Our target is the HicB-like antitoxin of toxin-antitoxin system domain-containing protein from Paenibacillus.

Here is its sequence: MSKDIEYYMNLPYTIEITKRNDGDGIYYFARVEELSGCHTDAPTIAEVIAELEEIQRDYLEIKLESGAEIIEPNEDLPSGQIPLRMPKTMHKQLLNAAKKEGVSANQFAVVHLAQALGIPGNTVGEKLKL

And here is our starting minibinder: MTIREAVEEFYRRGGAEIRPPLFRIRVSPERRITVVALPPSPSDRAASRWFPLGASVEEIAAFIEEVLA

In silico complex, binder last:
């Protein structure tokens, strides 16, 4: 069977739920991260999830019917581990630099790699889950 | 069918779902009017919004026109 609405609805899209508290009290904002504009809000988590599912279906059906490209979630992520080789003197320098900053050598390397890749440094720990 | 005509048809059908090419209007299980509109370009300007039951044709159409503009 070709990619139909049920194919897309069963893909592991990322659901982001944010609790908000503003002048209207506590409510929940939910969105599908990969699908721009696919969002809603509701007073409870259960309600916002149910509403988001309906909106996601509408969103995807419009795209399918129009033949537009549908962004799929990226499940094929590598392990996050690589065998890194370096000169022994560089390794010593890495260990010393990490100690001076009060972090592990791995944390030191990851933060600087994130900067080189243009990844926001404030979220590196959360996304990497080391 | 124009955006206004689609919204009028939604009400004329007693709130039955309307499926024009670039937007959807329906009554959700939570008894709100939900609208999803996607511009024809593959942009990040797609938007969804809900309205209370009884929202005016003009208000709903204006939202869709703004998103699809």
């Amino acid at each position: 069977m070709s990619k139909d609405i049920e194919y897309y609805m069963n893909l592991p899209y990322t659901i982001e739920i944010t609790k908000r508290n503003d002048g209207d009290g506590i409510y929940y904002f939910a969105r599908v991260e990969e699908l721009s504009g696919c969002h809603t809000d509701a007073p409870t988590i259960a309600e916002v999830i149910a509403e988001l599912e309906e909106i996601q279906r509408d969103y995807l059906e419009i795209k399918l019917e129009s033949g537009a490209e549908i962004i799929e979630p990226n499940e094929d992520l590598p392990s996050g581990q690589i065998p890194l080789r370096m000169p022994k003197t560089m390794h010593k320098q890495l260990l010393n630099a990490a100690k001076k900053e009060g972090v592990s050598a791995n944390q030191f390397a990851v933060v600087h790699l994130a900067q080189a890749l243009g990844i926001p440094g404030n979220t590196v720990g959360e996304k990497l889950k080391l | 069918m124009t955006i206004r005509e689609a919204v009028e048809e939604f009400y004329r059908r007693g709130g039955a779902e309307i499926r024009p090419p670039l937007f959807r209007i329906r009554v959700s299980p939570e008894r709100r009017i939900t609208v999803v509109a996607l511009p024809p370009s593959p942009s990040d300007r797609a938007a969804s919004r809900w309205f209370p039951l009884g929202a005016s044709v003009e208000e709903i159409a204006a939202f869709i026109e703004e998103v699809l503009a």

Every structure and binding effect you will meet is a model's prediction, not an experimental finding.

## Variant 1: position 24

Carrying R24->Y, the binder is predicted to bind far worse than the template, our best design so far, which for now is the starting one. R24, on the binder's first strand, rests against target D58 and I62 and forms a salt bridge with E65. With tyrosine, the binder cannot be placed reliably. A rigid, neutral ring is probably a poor substitute for a flexible, positive side chain among these acids.

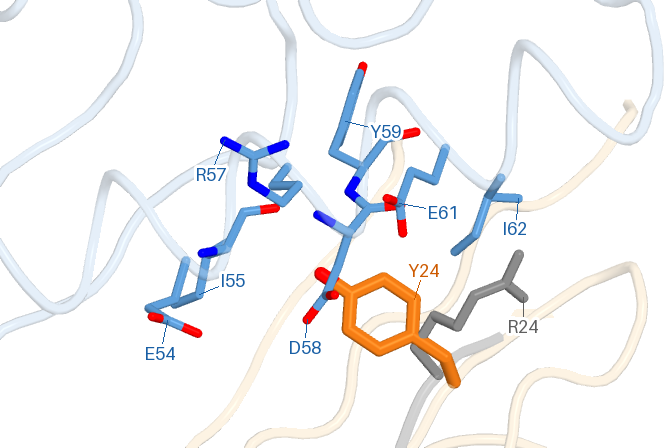
R24->Y laid onto the template's pose near target D58, E61 and I62, with the old side chain gray, the new one orange and target residues blue. Only one of the repeated predictions is pictured each time, with dashes for its possible hydrogen bonds; the discussion ignores those that don't recur across predictions.

## Variant 2: position 22

Once L22->T is made, the predicted interaction is preserved much as in the template. This binder loop residue only grazes target I62, whether leucine or threonine, which may be why its chemistry matters little here. Elsewhere, a backbone hydrogen bond from binder D44 to target S36 disappears at no evident cost. We keep the template.

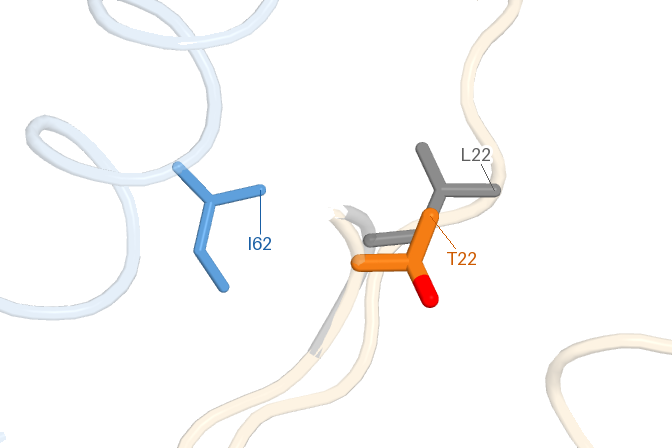
L22->T beside target I62.

## Variant 3: position 38

L38->Y greatly weakens predicted binding. From a binder loop, the leucine nestles against target Y59, I62 and K63, a largely nonpolar patch on a helix. Tyrosine may be too bulky and stiff for that spot, though we have no trustworthy bound structure to check against. The leucine stays.

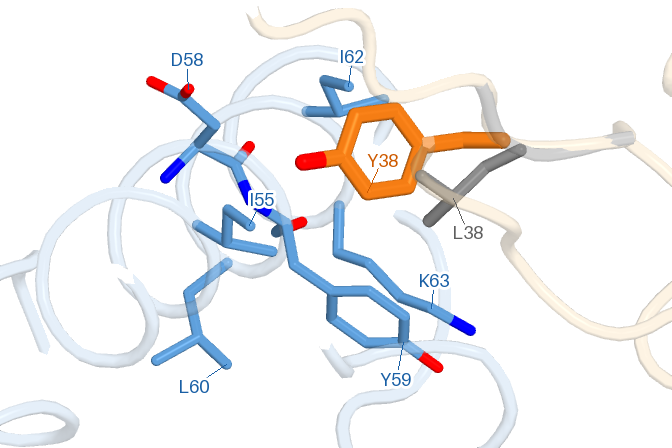
L38->Y overlaid on the template's pose, with target Y59, I62 and K63.

## Variant 4: positions 26 and 36

Now take R26->L with V36->T: predicted binding goes down sharply. In the template, binder R26 pairs with target E54 and D58, while V36, on the binder's second strand, sits among target I55, D58, Y59 and I62. The variant finds no convincing placement. We have removed a complementary charge and put a hydroxyl into mostly greasy surroundings, and either could be responsible.

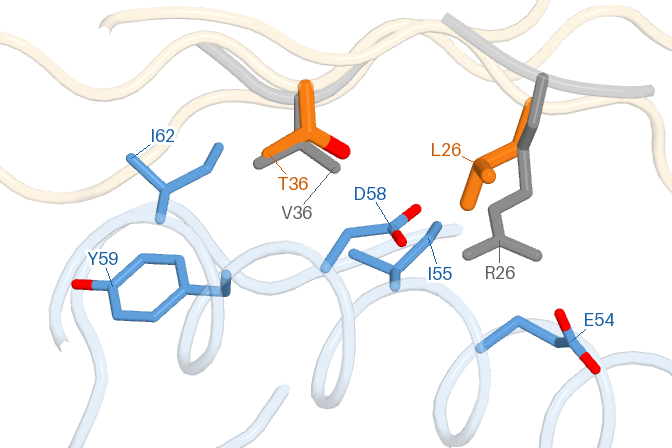
V36->T and R26->L on the template's pose, facing target E54, I55, D58, Y59 and I62.

## Variant 5: positions 22, 26, 47 and 48

Next come L22->I, R26->Q, A47->G and S48->N. The verdict is a large predicted loss, with the binding geometry left uncertain. Binder L22 and A47 hardly reach the target, but R26 has its salt bridges, and S48, on the third strand, hydrogen-bonds to the backbone of target G37 and H39. That makes the changes at 26 and 48 the likelier suspects, although we cannot separate them from the rest.

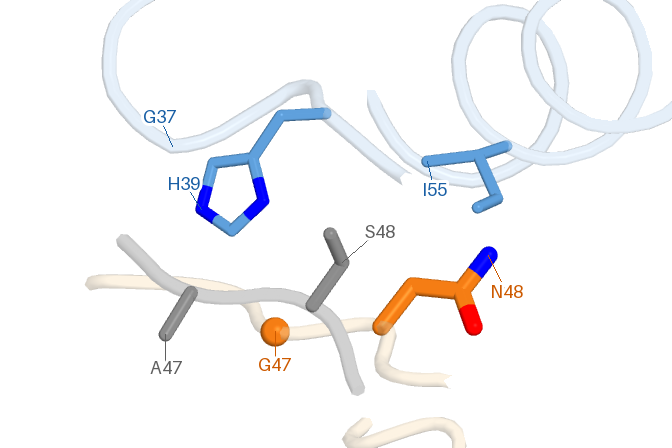
S48->N and A47->G superimposed on the template's pose, near target G37, H39 and I55.

## Variant 6: positions 19 and 22

The modelled interaction between the target and the variant with R19->E and L22->S suffers. Binder R19 reaches from a loop to form salt bridges with target E61 and E65, so a glutamate there would plausibly be repelled. But no dependable complex emerges, and the serine may contribute too. We keep neither change.

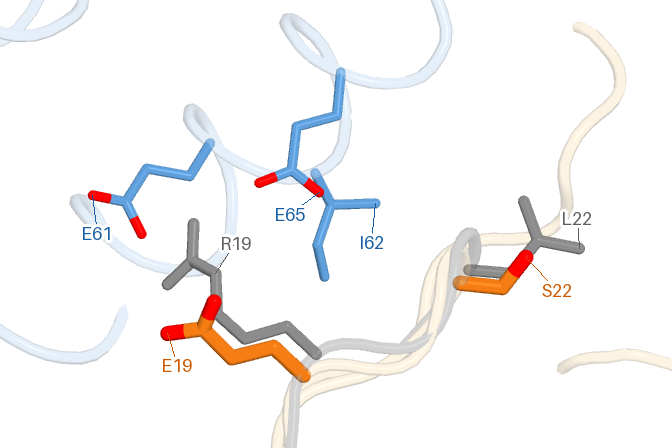
R19->E and L22->S with target E61, I62 and E65.

## Variant 7: positions 22, 36, 47 and 50

Carrying L22->V, V36->K, A47->E and W50->Y, the binder is expected to bind much worse than the template, and where it would sit is unclear. Lysine brings a charge to where binder V36 meets target I55, Y59 and I62, which could be costly. The variant also replaces binder W50, a hydrogen-bond donor to target D41, and adds an acid near target G37, so the blame may be shared.

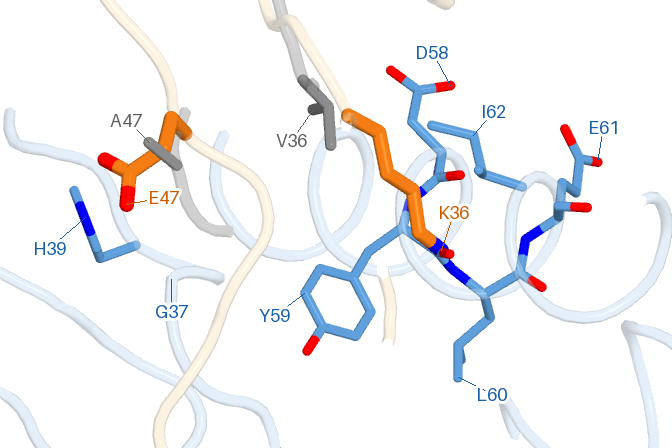
V36->K and A47->E laid onto the template's pose, near target G37, H39, Y59 and I62.

## Variant 8: positions 24, 26, 32 and 38

Once R24->Y, R26->V, R32->M and L38->Y are made, the predicted interaction is severely undermined, and no credible arrangement remains. In the template, binder R32 pairs with target E51 and hydrogen-bonds to the backbone of target D41. Stripping arginines from a face that meets so many acids looks unfavorable. Still, each tyrosine was already damaging alone, so we learn little about R26 or R32 themselves.

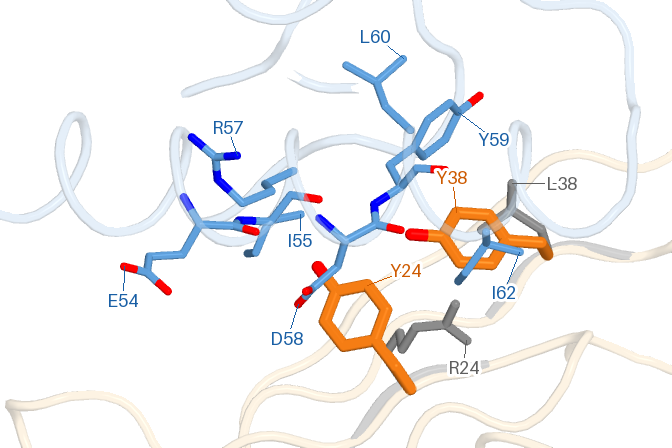
R24->Y and L38->Y on the template's pose, beside target D58, Y59 and I62.

## Variant 9: position 28

S28->Y weakens computed binding. This small serine on the binder's first strand hydrogen-bonds to target E51. Tyrosine also has a hydroxyl, but holds it much farther out, on a ring that may crowd the target helix. The variant's placement is too uncertain to confirm that. Our template is still the starting design.

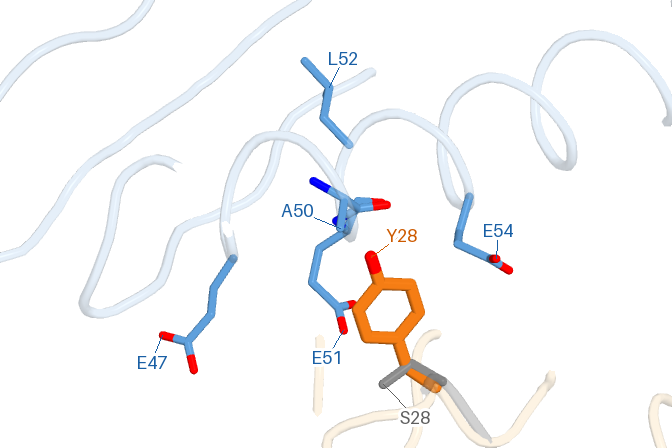
S28->Y overlaid on the template's pose, near target E47, A50, E51 and E54.

## Variant 10: positions 30 and 46

Consider E30->L with A46->G: predicted binding goes up substantially. Binder E30 held a negative charge close to target E47 and E51. Leucine lies against those same residues without the charge, and its backbone hydrogen-bonds to E51. Remember that even glutamate has a hydrocarbon stem to lean on.

In another binder loop, glycine gives up the alanine's contact with target Y59. Nearby, binder S48 gains a backbone hydrogen bond to target H39, while binder D44 loses its bond to target S36. Relief of repulsion is an attractive explanation, but the changes arrive together. Both enter the template.

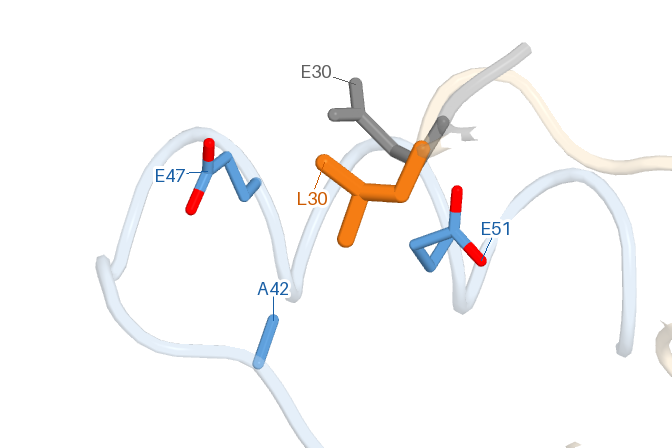
E30->L with target A42, E47 and E51.

## Variant 11: position 19

For R19->K, the computed verdict is neutral. The binder's arginine paired with target E61 and E65, and lysine retains the salt bridge to E61. Set beside the earlier variant containing glutamate here, this suggests that a positive charge matters more than which side chain supplies it. The template keeps arginine.

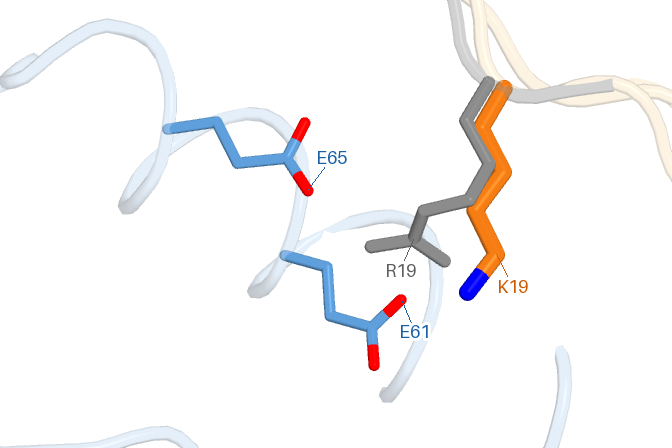
R19->K facing target E61 and E65.

## Variant 12: position 29

The predicted interaction between the target and the P29->S variant benefits. The proline in this binder loop simply leaned on target E54, whereas serine hydrogen-bonds to it through both backbone and side chain. Proline has no backbone NH to donate, so supplying one may be the advantage.

Around it, binder S28 and T34 settle against target E51 and binder R26 picks up a salt bridge to target E54, while binder L30 loses its backbone bond to target E51. We carry the serine forward.

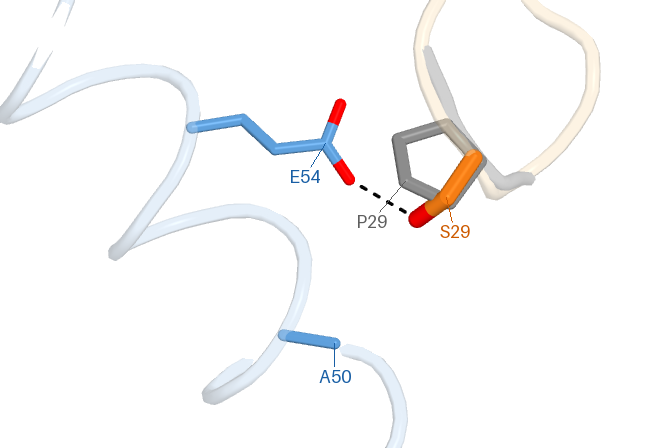
P29->S near target A50 and E54, with the old binder laid onto the new pose.

## Variant 13: positions 17, 38, 41 and 47

Carrying E17->Y, L38->M, S41->L and A47->M, the binder is predicted to bind better than the template. Binder E17 sat near the like charges of target D58 and E61; tyrosine instead rests on D58 and hydrogen-bonds to it. The flexible M38 keeps leucine's contacts with target Y59, I62 and K63. Binder L41 reaches target A68, where serine had no lasting partner, and binder M47 lies over target G37.

Binder S48 also gains a bond to the backbone of target H39, though binder R26 lets go of target E54. We cannot credit any single change, and all four join the template.

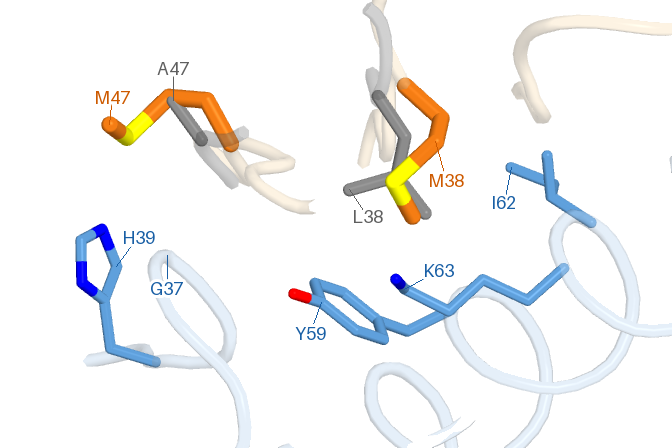
L38->M and A47->M with target G37, H39, Y59, I62 and K63.

## Variant 14: position 29

Once S29->I is made, the modelled interaction stays about as it was. Isoleucine loses the side-chain hydrogen bond to target E54, keeps the backbone one, and touches target A50, E51 and E54. Binder M47 slips off target G37. The result fits our idea that the backbone NH is what counts, although new packing could be compensating for the hydroxyl. Serine stays.

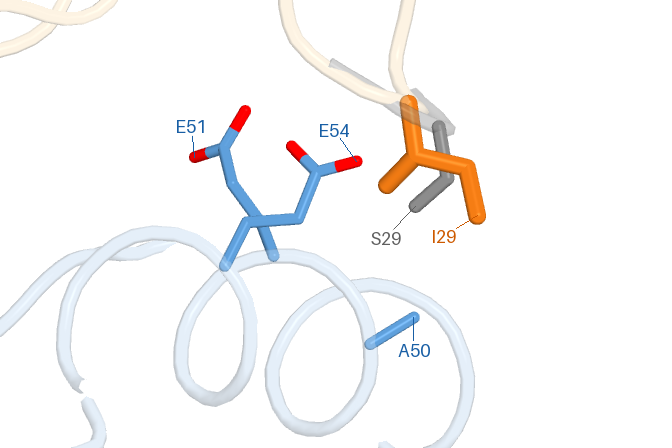
S29->I beside target A50, E51 and E54.

## Variant 15: positions 26, 45, 47 and 48

Together, R26->K, R45->Q, M47->N and S48->F weaken predicted binding drastically, and the binder shifts on the target. Binder S48's hydrogen bonds to target G37 and H39 vanish, with phenylalanine lying against target Y59 and I62 instead. Binder K26 lacks arginine's salt bridge to target D58, and binder Y17 stops packing there too.

Binder position 45 stays peripheral, and new hydrogen bonds, including binder N47 to target K63, do not make up the difference. Losing the anchor at 48 is a plausible cause, but it is not isolated. We keep the template.

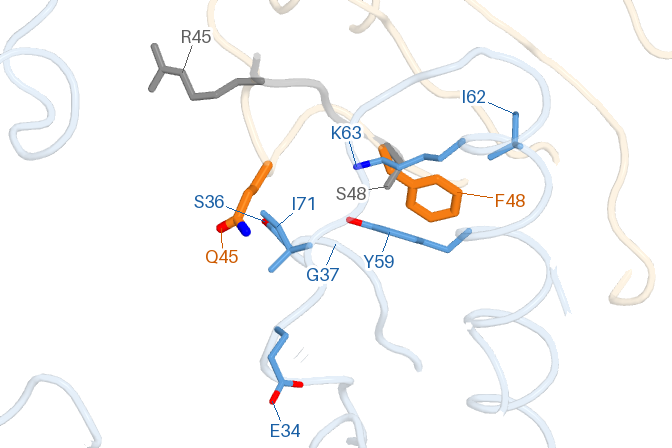
S48->F and R45->Q near target S36, G37, Y59 and I62, with the old binder laid onto the new pose.

## Variant 16: positions 41 and 50

Turn to L41->Y with W50->K: predicted binding goes down. Binder position 41 leaves target A68 for A114 and T123, and lysine replaces tryptophan's hydrogen bond to target D41 with a salt bridge. Binder Y17 gains a bond to target E61, while binder M47 loses contact with target G37. These trades do not clearly explain the loss, and neither change is kept.

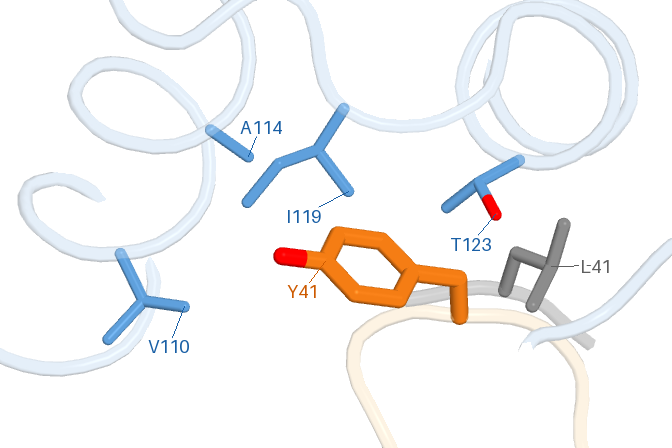
L41->Y among target V110, A114, I119 and T123, with the old binder superimposed on the new pose.

## Variant 17: position 30

For L30->G, the verdict is a predicted loss. Glycine makes a backbone hydrogen bond to target E51 but has no side chain to cover target E47 and E51. Binder S28 and T34 also lose their packing against that helix, and contacts gained elsewhere do not compensate. Glycine is uncharged too, so leucine seems to offer useful bulk beyond the absence of an acid. It stays.

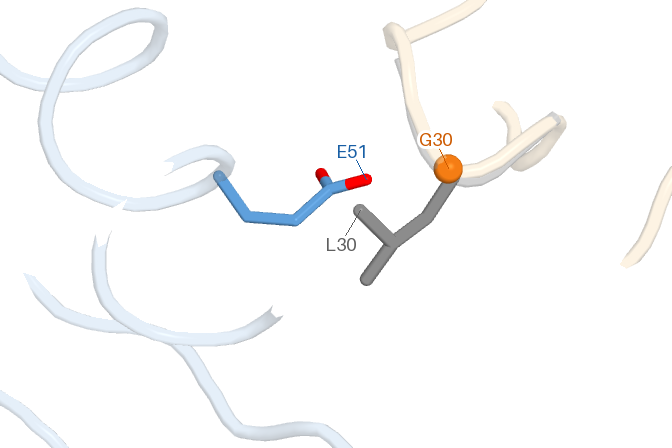
L30->G beside target E51, with the old binder overlaid on the new pose.

## Variant 18: positions 21 and 34

With P21->L and T34->L, the computed interaction suffers badly. Binder P21 only skimmed target I62, and its replacement meets target S66. On the binder's second strand, L34 contacts target E51 and I55, as threonine did. Meanwhile, binder R19 loses its salt bridge to target E61, and binder L41 leaves target A68. Perhaps the loop needs proline's rigidity, or the strand has no room for leucine; the contacts do not settle it. Neither change is kept.

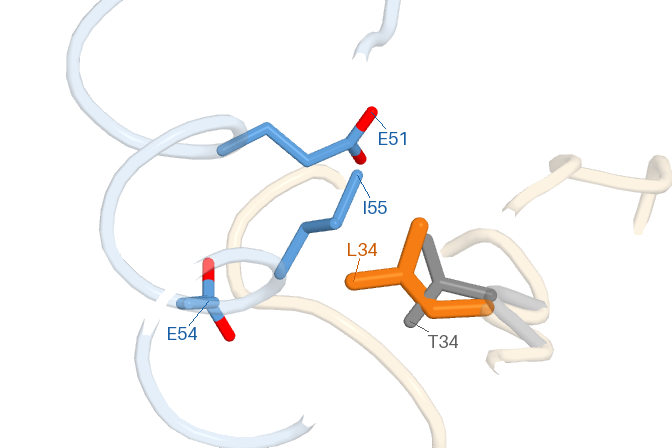
T34->L with target E51, E54 and I55.

## What this target wants

Our best design overall is variant 13, predicted to bind far better than the start, with a confidently modelled interface. It carries E17->Y, P29->S, E30->L, L38->M, S41->L, A46->G and A47->M.

Here is its sequence: MTIREAVEEFYRRGGAYIRPPLFRIRVSSLRRITVVAMPPLPSDRGMSRWFPLGASVEEIAAFIEEVLA

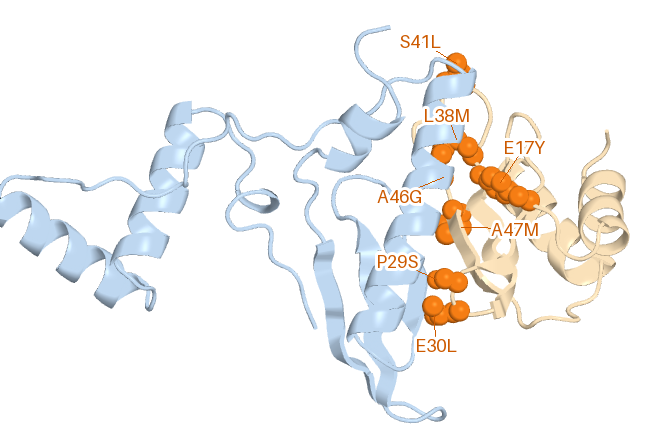
The whole final complex, with the target pale blue, the binder pale orange and side chains that differ from the start as orange spheres.

So what do the predictions favor? Along the target's acidic helix, from E47 to E65, they favor positive side chains at binder positions 19, 24, 26 and 32, with lysine tolerated at 19. They also favor uncharged residues that can pack, such as leucine at 30 and, as part of a group of changes, tyrosine at 17. Binder position 28 appears to want a small hydrogen-bonding residue, and 29 a free backbone NH for target E54.

Over target I55, Y59 and I62, the predictions favor compact T34 and V36 on the binder, with leucine or methionine at 38 and L41 reaching toward target A68. Along target G37 to D41, they favor keeping the hydrogen bonds of binder S48 and W50, though those positions were changed only alongside others.

And they advise against tyrosine at binder positions 24, 28 and 38, proline at 29 and glycine at 30. Less directly, they argue against acids facing the target's acids, polar residues at 36, and extra bulk at 34 or 48.